The nanobody in this series covers a patch of loops and helical surface on DNA polymerase III subunit chi from Gammaproteobacteria, where aromatic rings and prolines lie beside exposed backbone and charged side chains. Every structure here is a prediction, and each binding outcome is inferred from those structures without any measurement.

Target sequence: MTRVDFYQIESDEDPMLFTCRLIDKVYRKGHQIYIHTQNELDSSTLDDLLWTFRPERFIPHCRYTDKFEAPIKIGCHSEPEEHQDVLVNMANLVPDFFSRFERVAEIVPRSESSRDQARTNFRFYQERGYPLKYHKMPGQ

Starting nanobody: QLQLVESGGGLVQAGGSMRLSCAASGTFGIYGAGWHRQAPGKQRELVAKIYGEGGYLDDSVKGRFTISRDNTKNTVYLQMNSLKVEDTAVYYCAATDDPDPDELYWGQGTQVTVSS

Predicted structure:
Amino acid sequence: MTRVDFYQIESDEDPMLFTCRLIDKVYRKGHQIYIHTQNELDSSTLDDLLWTFRPERFIPHCRYTDKFEAPIKIGCHSEPEEHQDVLVNMANLVPDFFSRFERVAEIVPRSESSRDQARTNFRFYQERGYPLKYHKMPGQ
Amino acid sequence: QLQLVESGGGLVQAGGSMRLSCAASGTFGIYGAGWHRQAPGKQRELVAKIYGEGGYLDDSVKGRFTISRDNTKNTVYLQMNSLKVEDTAVYYCAATDDPDPDELYWGQGTQVTVSS
């Protein structure tokens, strides 16, 4: 059964950079990851950050438009075919394919609109009986 | 362990082309690799990375440079086209044979000088 973790960002840290650190940690534990972004600009921004935020590291990833696969895949407006382990949701809405994944990470930026949407998404999972955890992240 | 040998550097006129090579020797092949450069009086900066079939190019070189690899030769290439004077730097190859390395192996660098 899909397990859901909410990560509420409490600091001024860029949500994209926070997400990169989370992806790195999850990948180093041996997981495959699909990141669902709100739009193409966010996908492009995250893609560049994964290459550059740790210049000496190799975080293998691709975009849903790439002709190759990687353990970490970034997409929007699409459903992944091969990734079924960890879904990182950076979009506002819960993607309709979320239940194909073993784990979902919901990223909650500081803004009031993001927190309101996170409350709606939390209720969505709760009403359907998914195991939920909520983490307040003081920043690092 | 990897030992890295860069080659292909030298003097080239602006608008010209050059290919850098980074040949790895050791028991294991290259898992991931990249090129960094350091211009006189500047910090070393990332130029390009490659892992598997994926790659990254810094915005300053997009459309002009290409990174590639030949796994049968255990070699990584940086093809540099439409070279500019600001591309003048020492170019360093960095690579690992480990998917989760503590540190990268580095070449000694090769000078690229672009004259106007």

Residues are numbered sequentially along each chain, not by an antibody scheme. All changes are in the binder, and each mutant is compared with its parent, the best design so far.

## Y56P

In CDR2, Y56 rests against the target's helical residues W51 and T52. What happens when proline takes its place?

Predicted binding is much weaker, and the binder cannot be placed reliably. Losing the aromatic ring may be responsible, as may proline's constraint on the backbone.

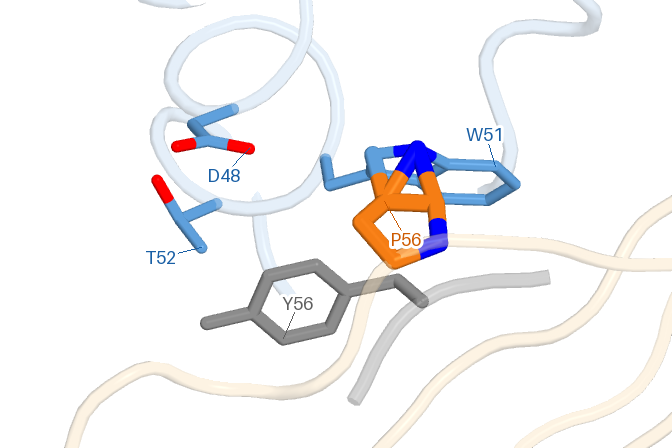
Y56P near target D48, W51 and T52, with the old side chain gray, the new one orange and target residues blue. Dashes in these pictures mark polar contacts in a single prediction; the text counts only contacts that most of the models share.

## G34A/T96Q

G34 in CDR1 grazes target F58, while T96 in CDR3 sits against it. How does enlarging both work out?

The mutant ranks about the same, so the parent stays. Q96 still meets F58, but A34 makes no steady contact. Binder P101 gains contact with target Y27, perhaps offsetting contacts lost by binder K49 and D100.

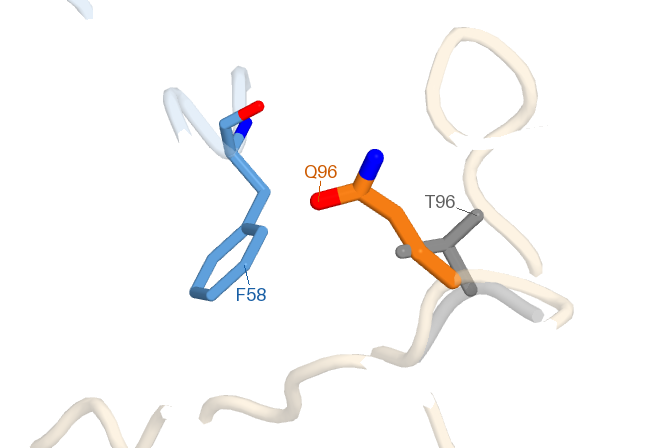
T96Q beside target F58, with the old binder overlaid on the new pose.

## Y56T

Can threonine, which also carries a hydroxyl, stand in for Y56 against target W51 and T52?

This mutant ranks far lower and has no dependable binding pose. A short, branched side chain probably cannot cover the surface that the ring does.

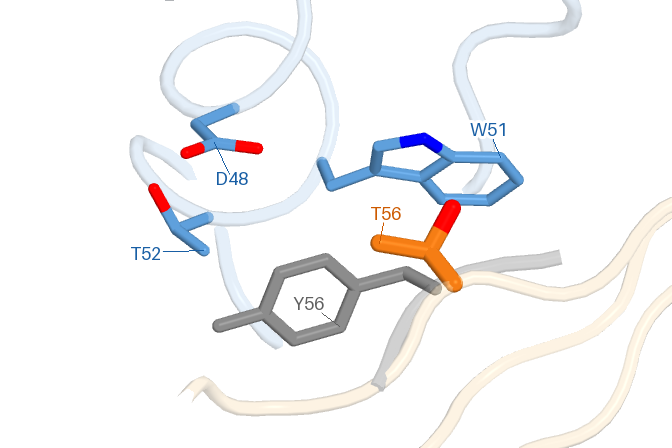
Y56T overlaid on the parent's pose, near target D48, W51 and T52.

## G32A/L104T

G32 in CDR1 only brushes target F58, and L104 in CDR3 lies against target E56 and F58. What follows from alanine at the first and threonine at the second?

The modelled interface improves greatly, and this becomes the parent. A32 now presses against F58, while T104 keeps that contact and hydrogen-bonds to the E56 backbone. Binder D100 loses its salt bridge to target R28. Closer packing and the new bond could both help, though neither change is tested alone.

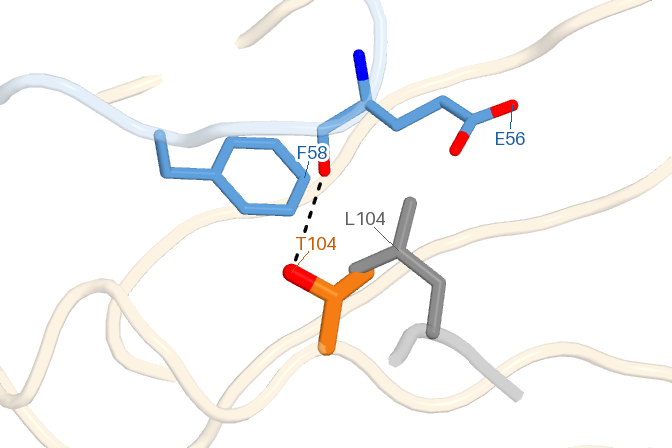
L104T beside target E56 and F58.

## E53M/P99Y

E53 in CDR2 leans on target F68, and the backbone of P99 in CDR3 hydrogen-bonds to target Y27. Do methionine and tyrosine suit these aromatic neighbors?

The pair is predicted to bind far worse, with no trustworthy placement. Removing the charge or reshaping CDR3 might be the cause, but the effects cannot be separated.

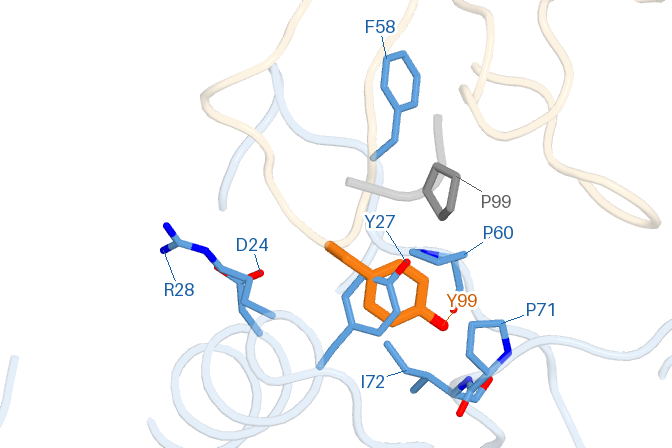
P99Y overlaid on the parent's pose, with target residues including Y27, R28 and F58.

## G34S/P99M

Serine replaces G34, at the edge of target F58, and methionine replaces P99, the backbone partner of target Y27. Where does this mutant rank?

It ranks far lower, and its pose is uncertain. Crowding near F58 and an altered CDR3 shape are both possible explanations.

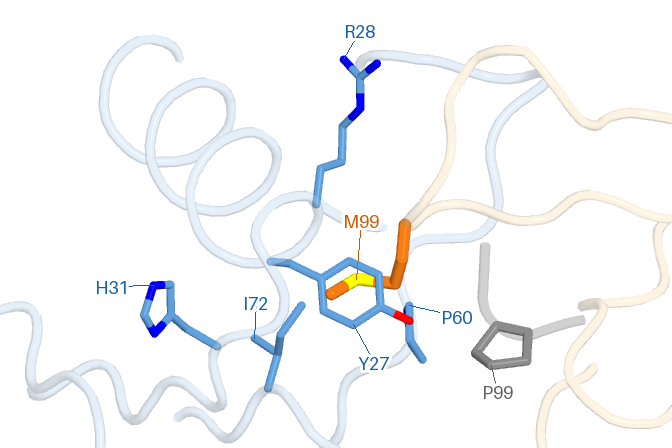
P99M overlaid on the parent's pose, with target residues including Y27, R28 and H31.

## G34V

G34 hardly reaches target F58. What does a hydrophobic valine do here on its own?

Predicted binding is much weaker. V34 does meet F58, and binder H36 gains a hydrogen bond to the backbone of target P55. However, binder Y31, P99 and D102 lose interactions with target P60, Y27 and R28, respectively. Since alanine was tolerated alongside T96Q, valine may be just bulky enough to shift the binder.

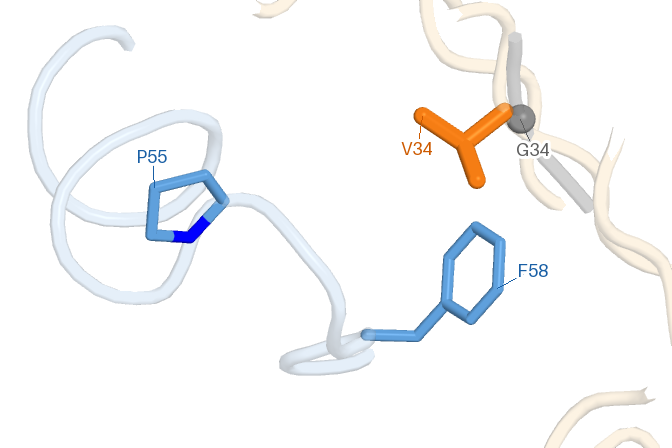
G34V beside target P55 and F58.

## T96F/P99S

T96 touches target F58, and the P99 backbone bonds to target Y27. How do phenylalanine and serine fare at these CDR3 positions?

They are predicted to destabilize the complex severely, leaving no reliable pose. A rigid ring may not fit where glutamine did, although the serine could also contribute.

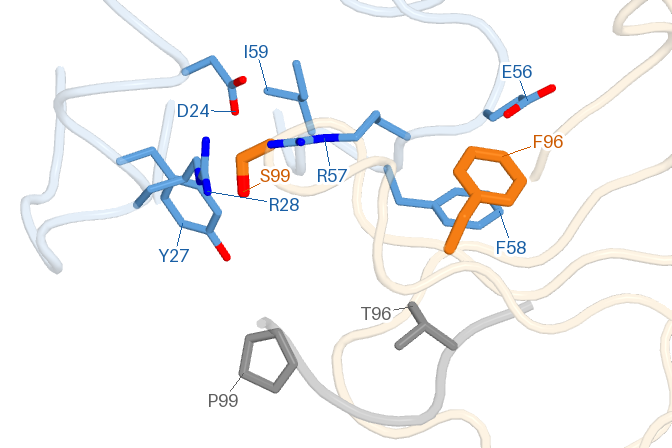
T96F/P99S overlaid on the parent's pose, with target residues including Y27, R57 and F58.

## Y56L

Leucine offers a sizeable hydrophobic surface. Can it do the job of Y56 on target W51 and T52?

The modelled interface deteriorates sharply. L56 reaches both residues, but binder framework residue L46 loses contact with T52. Together with the proline and threonine results, this suggests that tyrosine's broad, flat shape matters.

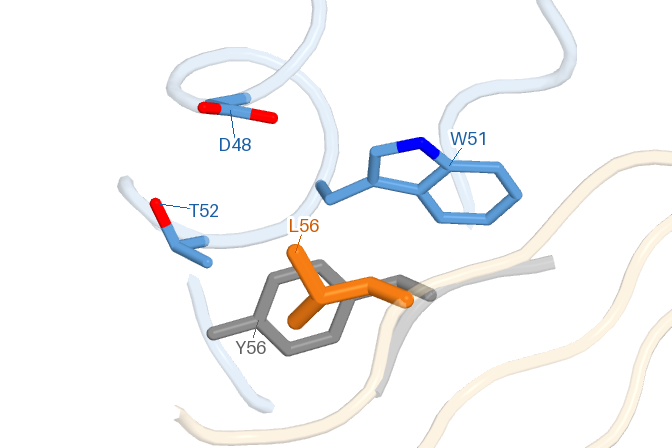
Y56L near target D48, W51 and T52.

## A33Y/E53M

A33 in CDR1 makes glancing contact with target F58, and E53 rests on target F68. What comes of introducing tyrosine and methionine?

The mutant is predicted to bind much worse and finds no convincing pose. Tyrosine may overcrowd its site, but E53M appears in an earlier unfavorable pair too, so the cause remains open.

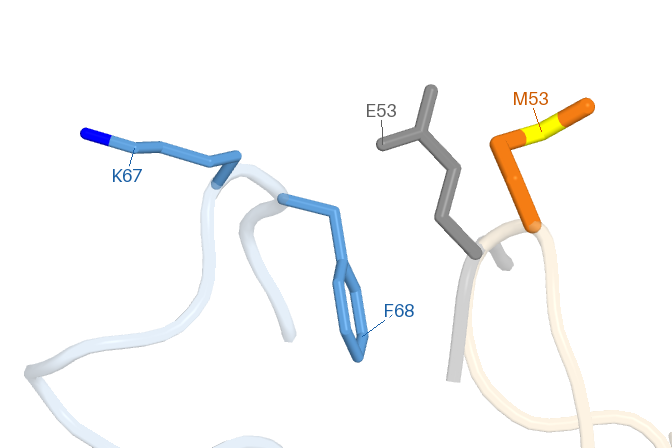
E53M overlaid on the parent's pose, beside target K67 and F68.

## G55T

G55 in CDR2 just brushes target W51. Does giving it a threonine side chain make a difference?

Predicted binding is stronger, and G55T is carried forward. T55 still only grazes W51, so the contacts do not explain the gain. One possibility is that replacing a flexible glycine steadies the loop.

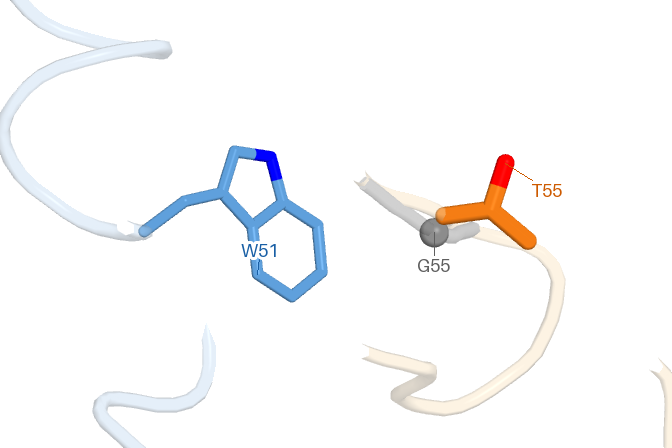
G55T beside target W51.

## Y51D/Y56H

Binder Y51 in CDR2 spans target W51, P60, F68 and A70, while Y56 covers target W51 and T52. How do the smaller, more polar aspartate and histidine compare?

The mutant ranks far lower, with no well-defined placement. Aspartate would put a charge against a largely nonpolar patch, which is probably costly, and histidine may add to the loss.

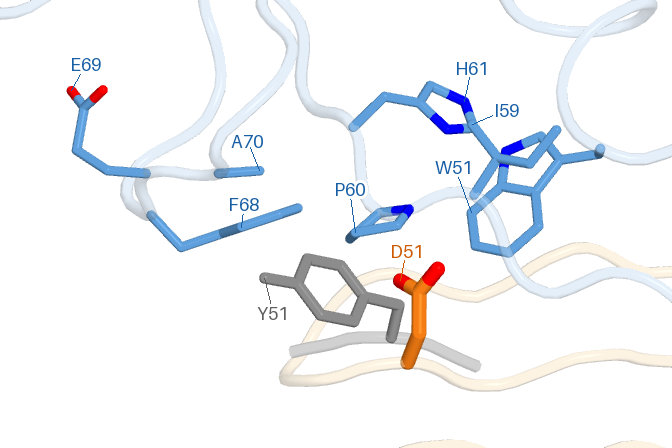
Y51D among target residues including W51, P60, F68 and A70.

## P101E

P101 in CDR3 lies against target R28 and R57. What happens with a negatively charged glutamate beside these arginines?

The design is predicted to bind worse. E101 makes no steady target contact, and the hydrogen bond to target Y27 passes from binder P99 to D100. Proline probably helps shape this loop, and nearby opposite charges do not guarantee a salt bridge.

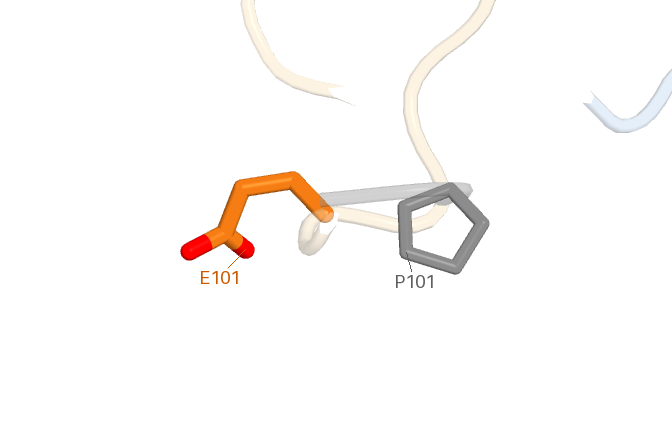
P101E with the old binder overlaid on the new pose and no target residue near enough to draw.

## G54M/D100V

G54 in CDR2 skims target W51 and F68, and D100 in CDR3 lightly touches target R28. Do hydrophobic replacements help or hurt?

The modelled interface deteriorates greatly. M54 reaches target W51, C62 and D66, while V100 only grazes target Y27 and R28. Meanwhile, binder H36 loses contact with target E56, and binder K49 loses its bond to the backbone of target R54. The added contacts may come at the expense of the central fit.

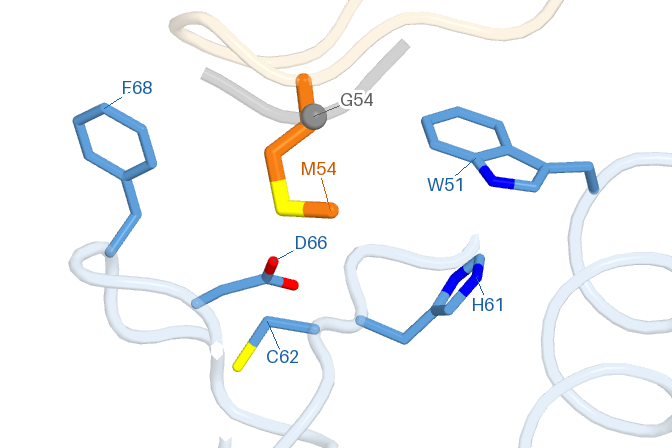
G54M among target W51, H61, C62, D66 and F68.

## K49Q/D100Y

K49 in CDR2 hydrogen-bonds to the backbone of target W51, R54, P55 and R57, whereas D100 merely brushes target R28. What is the effect of glutamine and tyrosine here?

Predicted binding is far weaker, and no pose is dependable. A shorter, neutral glutamine probably cannot replace lysine's charged tip among backbone carbonyls, though D100Y may share the responsibility.

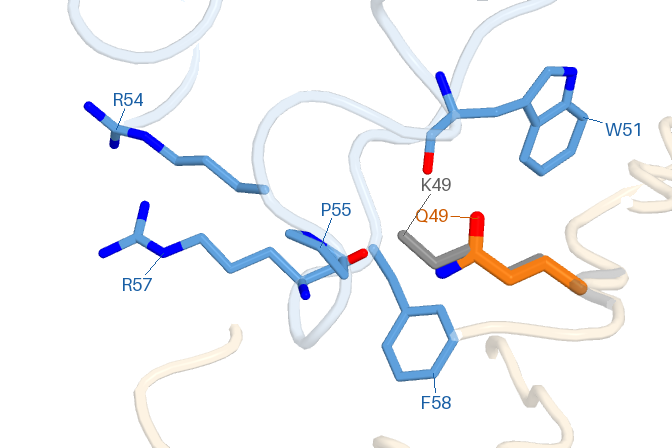
K49Q overlaid on the parent's pose, among target W51, R54, P55, R57 and F58.

## D97S/P99A

In CDR3, D97 has no steady target contact, and the P99 backbone bonds to target Y27. How does the loop fare with serine and alanine?

The mutant ranks higher and becomes the parent. Neither new residue touches the target steadily. Instead, binder A94 meets target F58, and binder D102 trades its salt bridge with target R28 for packing and a hydrogen bond with Y27. The loop seems to settle differently, through either change or both, so proline at 99 is not indispensable.

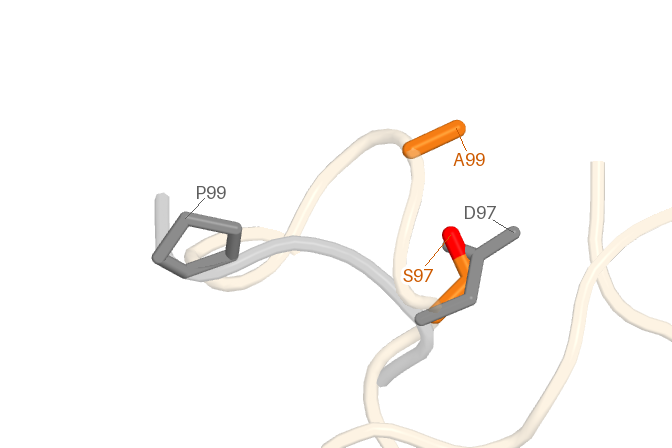
D97S/P99A with the old binder overlaid on the new pose and no target residue near enough to draw.

## What the target favors

The best design overall carries G32A/G55T/D97S/P99A/L104T. It is predicted to bind far better than the start, with a confidently modelled interface.

Final sequence: QLQLVESGGGLVQAGGSMRLSCAASGTFGIYAAGWHRQAPGKQRELVAKIYGEGTYLDDSVKGRFTISRDNTKNTVYLQMNSLKVEDTAVYYCAATSDADPDETYWGQGTQVTVSS

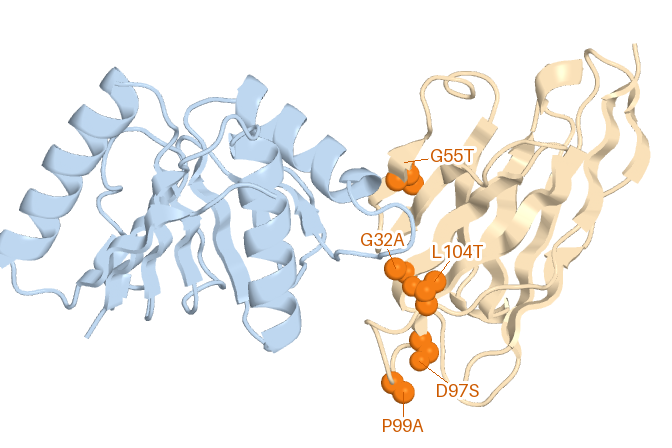
The final complex, with the target pale blue, the binder pale orange and side chains that differ from the start as orange spheres.

The predictions favor a CDR2 with lysine at 49, bonding to the target's exposed backbone, and tyrosines at 51 and 56, covering the surface around target W51. Support is most direct for Y56, where three single changes each rank far lower. Binder Y31 and E53 extend the coverage over target P60 and F68, while framework residues H36, L46 and W106 meet target P55, T52 and E56, respectively.

Around target F58, the models favor compact side chains: binder A32, A94 and T96, with glycine retained at 34. Polar residues complete the interface, with binder T104 bonding to the backbone of target E56 and binder D102 to target Y27. Threonine at 55 and the S97/A99 pair also appear helpful, probably indirectly.

The predictions argue against valine at 34, glutamate at 101 and giving up Y56. On the less direct evidence of paired changes, they also disfavor replacing K49 or Y51 and placing large hydrophobic side chains at 33, 53, 54, 96 or 99. A new contact is best judged alongside those it may displace.